# An antibody Fv against a MerR family regulator

The starting design was an antibody Fv set against an arginine-rich, largely helical face of a MerR family transcriptional regulator from Actinomycetes.

Target sequence: MRIGALSRETGVSPRLLRYYEEQGLLTSFREEGGHRRYGQDAPVVVRRIRTLLAAGLPTKVIRDVLPCASGSGEVLDACTLGHLRDRLAALEQQLTEIRTARDSLAALVAATEHAEQTAPLAGAA

Starting design: VH: EVKLVESGGGLVQPGGSLSLSCAASGFTFNKYEMTWVRQPPGKALEWLALILSIGGGTTTEYSASVKGRFTISRDNSQSILYLQMNALRAEDSATYYCTRGLGSYDNMEYWGQGTTLTVSS VL: DIQMTQSPASLSVSVGETVTITCRATKNDDYEVAWYQQKQGRSPQLLVYAADKLADGVPSRFSGSGSGTQFSLRINSLQSEDFGNYYCQHDGEKSITFGGGTKLEIK

The predicted pose of the binder on its target:
């Protein structure tokens, strides 16, 4: 299929599809006349790319994972589990760091509010 | 509601520099491609620069008229789009618009109100 | 780089008429066109993307068509709020290009 048809089928702009090709995630061929052509499985590959990006995987990791992926694109193969578990662990670590920062800021806000309430008022002493 | 607010326009001498910013709100900023488009008084729209979403690697592209002089960038943590403009010329005088794409299409679905740049001596 | 020729440059028409604005690309690069409306003193608004898909909130009297090198915007039963400037936009491989615009005036 041509890039316009792939774009229409997947809901992904031609510019973003070309970016995926440049990153080694999507393969195209050139037909006579110079137009890009994509294989029949291209919509499934695009859906896999979109799913992995939505999970927060960087394109470098997606490039490593895609050769492992098979099936309809809704469920990934077992060989992707290592990459997915690594990403999940990284996200969990980031959540912990954000939670710690939030808790520290909340404590600072509370302490500052308490100091203002217990500080001598102008004209009160 | 999606809101785009440009700022930083003004009067600049030829050869000068100016930085525009666009504060974005009401959507997940890093998921959308963003562009700058300008319009000289009484003239047609002219695309200047595009920066893709984080899923597009934040790749940048420029029109030939500004390549090498203008730099598009984004701060995804603050939801701000920037346009650094150097070596300004009289023909750069225009209203500058910040735009947001359709998410998976780069067509300009939302537009700010614009900020005006005048380049004159 | 692809140039876009938009025609006509201006139209003066009455409410209730049907108008067609055309945009021609210098070559076929398998990309499609969007259409924008800009009312006087306002920012542009997206009408059509992917040649024939209406943007949210756009009245059904607007329609886009075309492929290859020739694209059209049709406005059926023109309303008084439809006057203003119209621009086509080609989303090319190396650049984004607007047409020169069409000024639609109510007679």
């Amino acid at each position: 299929m041509r890039i316009g048809a792939l774009s229409r089928e997947t809901g992904v702009s031609p510019r973003l599809l070309r970016y995926y090709e440049e990153q080694g995630l999507l393969t195209s061929f050139r037909e006579e006349g110079g137009h890009r052509r994509y294989g029949q499985d291209a919509p499934v590959v695009v859906r896999r790319i979109r799913t992995l990006l939505a999970a927060g995987l960087p394109t470098k990791v997606i490039r490593d994972v895609l050769p492992c992926a098979s099936g309809s694109g809704e469920v990934l193969d077992a060989c992707t589990l290592g990459h997915l578990r690594d990403r999940l662990a990284a996200l969990e670590q980031q959540l912990t760091e954000i939670r710690t920062a939030r808790d520290s800021l909340a404590a600072l806000v509370a302490a500052t509010e308490h100091a203002e309430q217990t500080a001598p008022l102008a004209g009160a002493a | 509601e999606v809101k785009l607010v440009e700022s930083g326009g003004g009067l600049v001498q030829p050869g000068g520099s100016l930085s525009l910013s666009c504060a974005a709100s009401g959507f997940t900023f890093n998921k959308y491609e963003m562009t700058w488009v300008r319009q000289p008084p009484g003239k047609a729209l002219e695309w200047l620069a595009l920066i893709l979403s984080i899923g597009g690697g934040t790749t940048t592209e420029y029109s030939a008229s500004v390549k090498g002089r203008f730099t598009i960038s984004r701060d995804n943590s603050q939801s701000i789009l920037y346009l650094q403009m150097n070596a300004l010329r009289a023909e750069d005088s225009a209203t500058y618009y910040c735009t947001r794409g359709l998410g998976s299409y780069d067509n300009m679905e939302y537009w700010g109100q614009g900020t005006t740049l005048t380049v004159s001596s | 780089d692809i140039q876009m020729t938009q025609s006509p440059a201006s139209l003066s028409v009455s409410v209730g008429e049907t108008v067609t604005i055309t945009c021609r690309a210098t070559k076929n690069d398998d990309y499609e066109v969007a259409w924008y409306q800009q009312k006087q003193g306002r920012s542009p608004q997206l009408l059509v993307y992917a040649a024939d898909k209406l943007a949210d909130g756009v009245p059904s009297r607007f329609s886009g068509s075309g492929s290859g090198t020739q694209f059209s915007l049709r406005i059926n039963s023109l309303q008084s709020e439809d006057f203003g400037n119209y621009y086509c936009q080609h989303d090319g491989e190396k650049s984004i290009t607007f047409g020169g615009g069409t000024k639609l005036e109510i007679k």

Structures and outcomes alike were computer predictions, with binding estimated from the modelled interface rather than measured. HC and LC mark the binder's heavy and light chains, each numbered sequentially.

Target R15 lay between the two chains, forming salt bridges with HC E61, HC D106 and LC D91 and resting against HC L50. CDR-H2 met target Y19, while CDR-H3 followed the target loop from G11 to S13. On the light-chain side, LC D30, E32, Y31 and E93 reached target R2, R8, R18 and R36, respectively.

## CDR-L3 and CDR-H2 along the target helix

The first mutant, LC D91Q in CDR-L3, scored about level with the starting design, which remained the current lead. The neutral glutamine gave up the salt bridge to target R15 and leaned on target P14. LC I96 gained contact with R15, while LC Y31 lost its hold on target R18, so gains and losses may have cancelled.

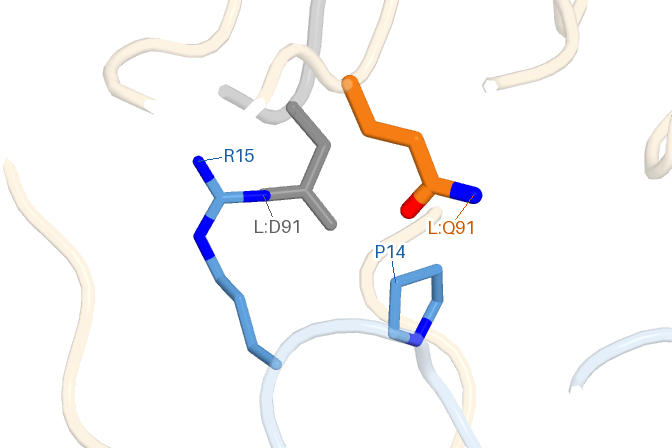
LC D91Q is shown near target P14 and R15, with the old side chain gray, the new one orange and target residues blue. Here and below, any dashes link polar atoms that lie close in one sampled model; some don't hold up in repeat predictions, and the text doesn't count them.

HC G57S, in CDR-H2, was predicted to bind more tightly and became the current lead. Glycine had made a backbone hydrogen bond to target Y19, whereas serine bonded to target T59. HC I54 also settled against target L53, although HC E61 lost its salt bridge. Serine both adds a hydroxyl and restricts the backbone, and either could have helped.

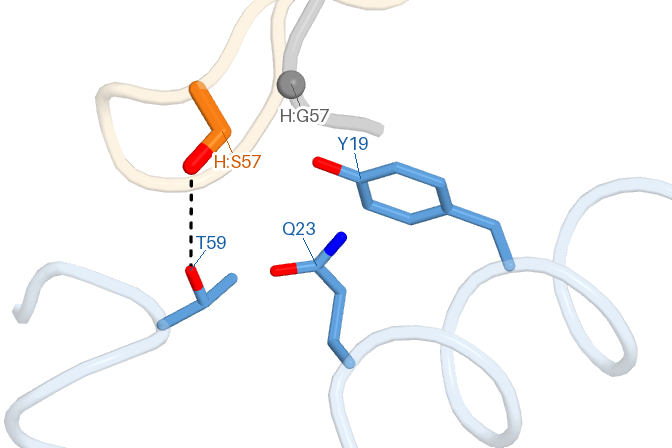
HC G57S is shown with target Y19, Q23 and T59.

In the same loop, HC L52I scored above the current lead and was carried forward. Leucine had only grazed target L16 and Y19, but isoleucine lay against Y19. Hydrogen bonds appeared from the HC G55 backbone to target T59 and from HC T59 to target E22, and the HC E61 salt bridge returned. Branching nearer the backbone may have seated the whole loop better.

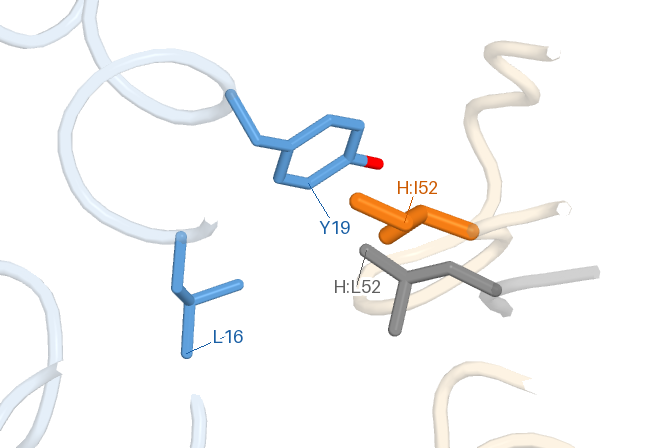
HC L52I is shown beside target L16 and Y19.

## The heavy chain around target S13 and L16

HC I52L/S104N was a poorer predicted binder than the current lead. Leucine still met target Y19, and the asparagine in CDR-H3 kept backbone bonding to target S13. However, HC Y105 lost contact with target V12, and HC D106 lost its hydrogen bond to S13. Undoing the previous swap might alone explain the decline, leaving the asparagine's effect uncertain.

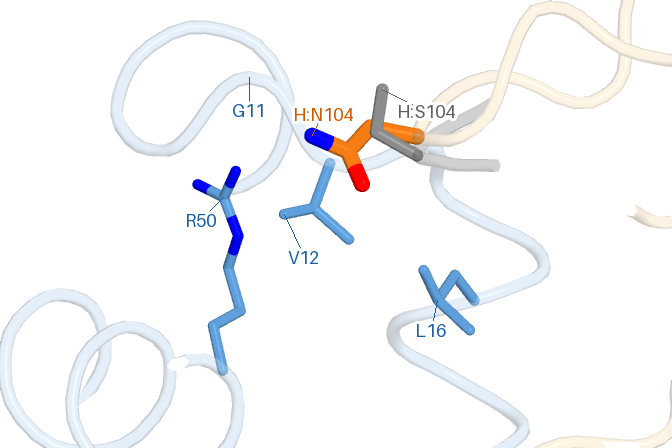
HC S104N is shown among target G11, V12, L16 and R50.

The CDR-H1 swap HC E33M left predicted binding essentially unchanged and was not adopted. Glutamate had no lasting partner, whereas methionine reached target L16, and HC S104 gained a backbone hydrogen bond to target S13. A nonpolar side chain suits a neighboring leucine, yet the new contact brought no clear benefit.

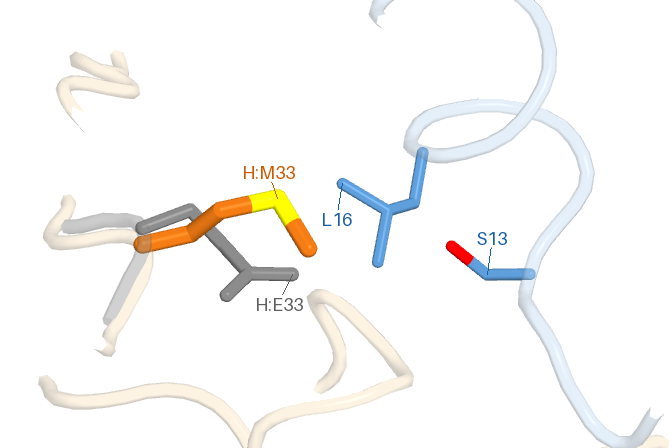
HC E33M is shown with target S13 and L16.

HC Y105W, in CDR-H3, scored about the same as the current lead, which kept its tyrosine. Both rings covered target G11, V12 and S13. Tryptophan also reached target P14 and hydrogen-bonded to the G11 backbone, but tyrosine apparently covered the useful surface already.

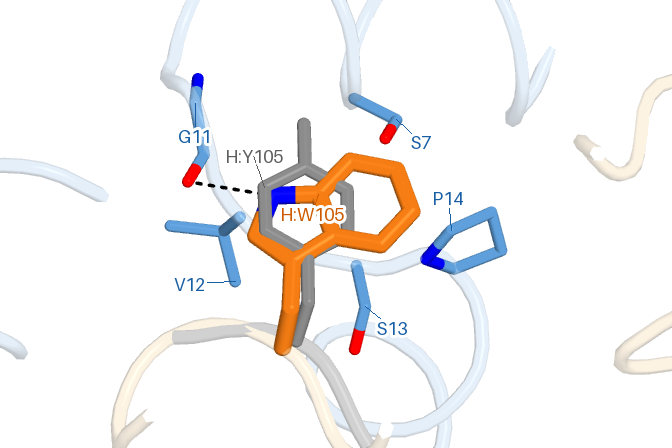
HC Y105W is shown with target S7, G11, V12, S13 and P14.

## The light chain and the target's arginines

LC D91W was predicted to bind far more weakly. Tryptophan lay against target R15 in place of the aspartate's salt bridge. HC D106 lost its own bridge to that arginine, and HC Y105 lost contact with target V12 and S13, despite new hydrogen bonds to R15 elsewhere. Since glutamine had been tolerated here, bulk was a likelier cause than loss of charge.

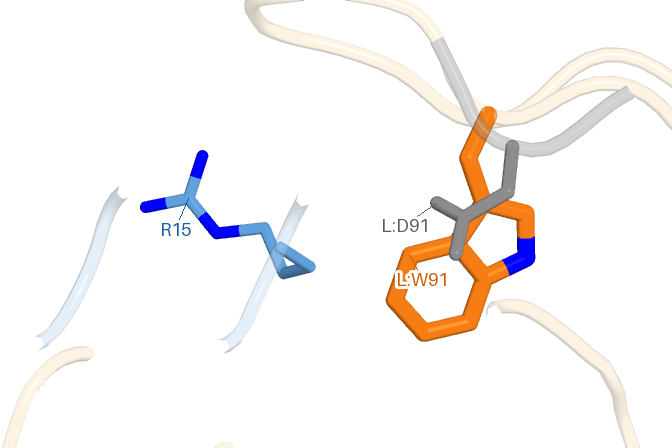
LC D91W is shown beside target R15.

The paired CDR-L3 swaps LC D91N/E93D were computed to be unfavorable. Asparagine lost the bridge to target R15 and found no stable replacement. The shorter acid at LC 93 retained target R36 but no longer bridged to R30 or rested against R18. Hydrogen bonds from the heavy chain to target E22 and S13 also disappeared. Reduced reach was a plausible cause, though neither swap was tested alone.

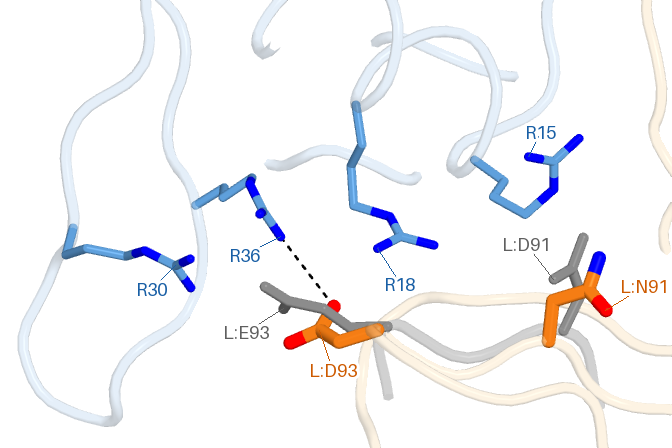
LC D91N/E93D is shown with target R15, R18, R30 and R36.

LC G92S made no appreciable difference to predicted binding and was set aside. Glycine and serine both bonded to target R15 through the backbone, an interaction that needs no particular side chain.

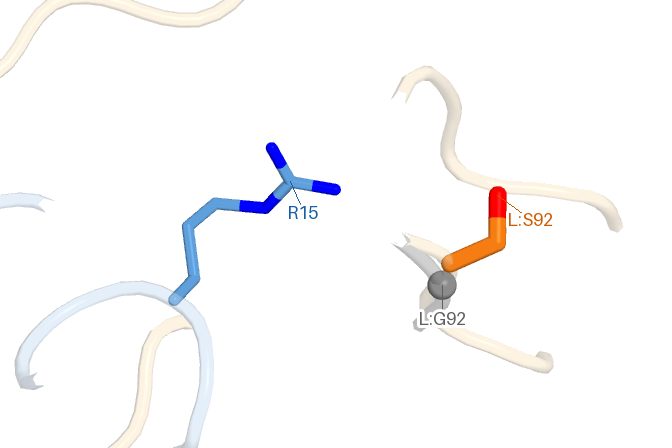
LC G92S is shown next to target R15.

In CDR-L1, LC D30N scored below the current lead. Aspartate had rested against target R2, while asparagine only skimmed target R2, I3, G4 and H35. The two side chains are nearly the same size, so negative charge probably helped hold this loop near the arginine, even without a steady salt bridge.

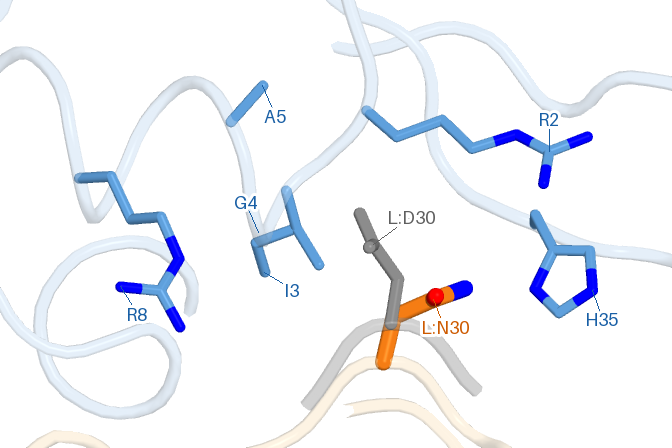
LC D30N is shown among target R2, I3, G4, A5, R8 and H35.

## The loops facing target L16, R18 and Y19

HC E33M/G103I was a better predicted binder and became the current lead. Methionine again met target L16, and HC S104 gained hydrogen bonds to target S13 and R50. Isoleucine, like the glycine before it, merely brushed L16. Because HC E33M alone had been neutral, the gain appeared to need HC G103I, by itself or together with methionine. Its direct contacts did not explain this, but it may have stiffened CDR-H3.

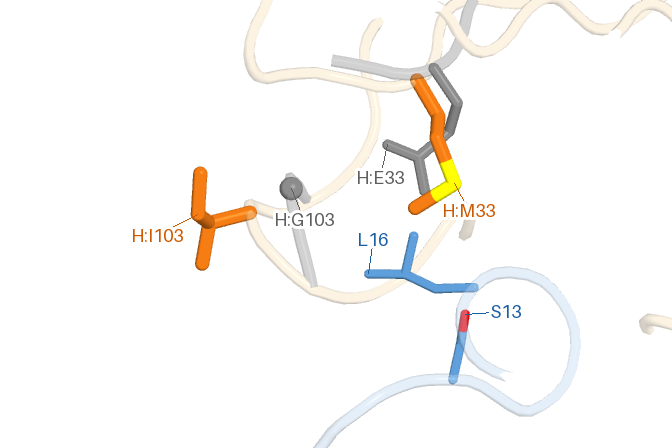
HC E33M/G103I is shown with target S13 and L16.

The mutant HC Y105S/LC E93N was predicted to bind more weakly. Serine could not cover target G11 to S13 as the ring had, and backbone bonding to S13 shifted from HC S104 to HC I103. Asparagine hydrogen-bonded to target R36 but lacked the glutamate's salt bridges to R30 and R36. The lost ring, the lost charge or both could have been responsible.

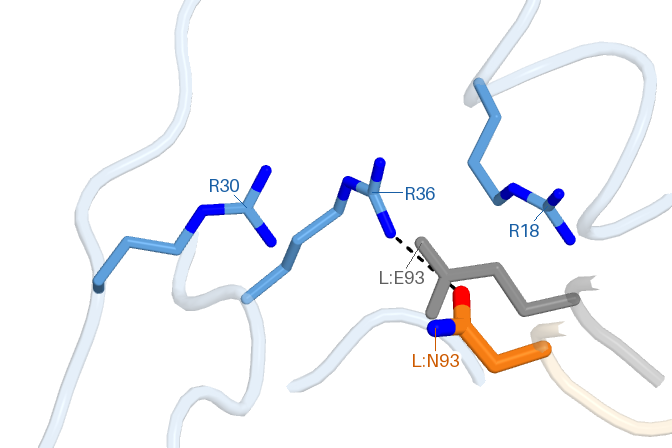
LC E93N is shown near target R18, R30 and R36.

HC I52R/S57D was computed to be unfavorable. Arginine lay against target L16 instead of Y19, and HC M33 lost its contact with L16. Aspartate kept none of the serine's hydrogen bonds to target Y19, Q23 and T59. Charged residues may fit poorly on this partly nonpolar patch near the acidic target E22, although the two effects could not be separated.

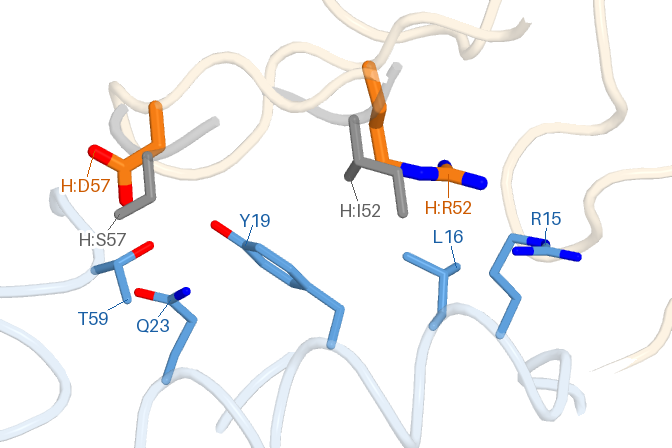
HC I52R/S57D is shown with target R15, L16, Y19, Q23 and T59.

On its own, HC I52L scored below the current lead. Both isomers touched target Y19, but with leucine HC M33 parted from target L16, and a new salt bridge from LC D30 to target R2 did not compensate. Isoleucine's advantage therefore seemed to lie in how its shape arranged its neighbors.

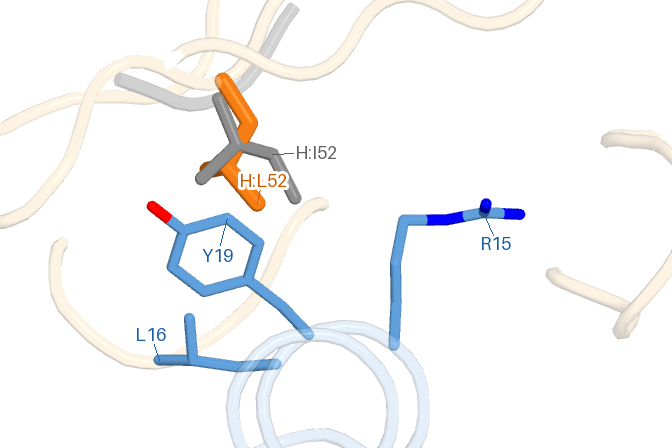
HC I52L is shown beside target R15, L16 and Y19.

## CDR-H2 near target Q23 and CDR-L3 near target R15

HC S57A/LC G92S scored on a par with the current lead and was not kept. Alanine made only glancing contact with target Y19, Q23 and T59, where serine had formed hydrogen bonds. LC S92 kept the backbone bond to target R15 but not that to R18. As LC G92S had earlier been neutral, the benefit of HC G57S may have owed more to replacing glycine than to adding a hydroxyl.

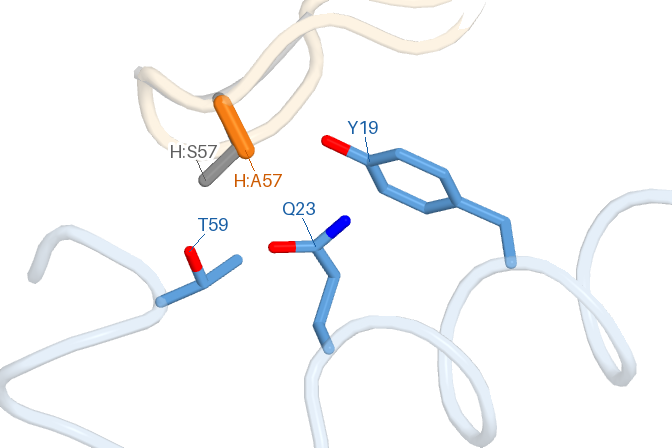
HC S57A is shown with target Y19, Q23 and T59.

With LC I96Q, in CDR-L3, predicted binding hardly moved, and the current lead stood. Isoleucine had flanked target R15, whereas glutamine scarcely reached it. That nonpolar contact seemed dispensable, perhaps because the surrounding acids already held the arginine.

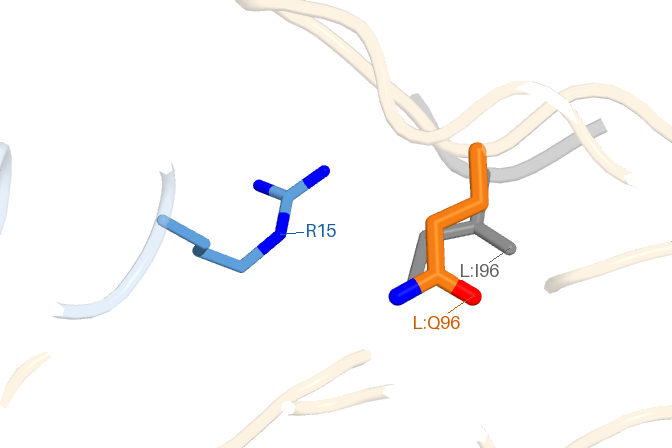
LC I96Q is shown next to target R15.

## The whole interface

The best design carried HC E33M/L52I/G57S/G103I with an unchanged light chain. It was predicted to bind far more tightly than the starting design, with moderate confidence in the modelled interface.

Final design: VH: EVKLVESGGGLVQPGGSLSLSCAASGFTFNKYMMTWVRQPPGKALEWLALIISIGGSTTTEYSASVKGRFTISRDNSQSILYLQMNALRAEDSATYYCTRGLISYDNMEYWGQGTTLTVSS VL: DIQMTQSPASLSVSVGETVTITCRATKNDDYEVAWYQQKQGRSPQLLVYAADKLADGVPSRFSGSGSGTQFSLRINSLQSEDFGNYYCQHDGEKSITFGGGTKLEIK

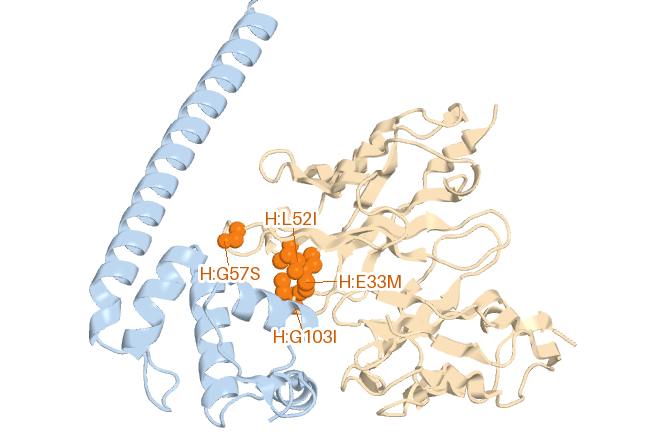
The final complex is shown with the target pale blue, the binder pale orange and side chains that differ from the start as orange spheres.

The predictions favor acidic side chains facing this target's arginines: HC E61, HC D106 and LC D91 around R15, LC E32 at R8, LC D30 beside R2, and the long LC E93 reaching R30 and R36. Among these, LC 30 lost ground with asparagine alone, whereas LC 91 accepted glutamine. Along the target's G11 to S13 loop, they favor backbone hydrogen bonding from HC 104 and probably an aromatic ring at HC 105.

Near target L16 and Y19, the predictions favor isoleucine at HC 52, methionine at HC 33 paired with isoleucine at HC 103, and a small residue such as serine or alanine at HC 57. They argue most strongly against tryptophan's bulk at LC 91. Less certainly, since the evidence came from paired swaps, they also argue against charges at HC 52 and 57, a small side chain at HC 105, and a shorter or neutral one at LC 93.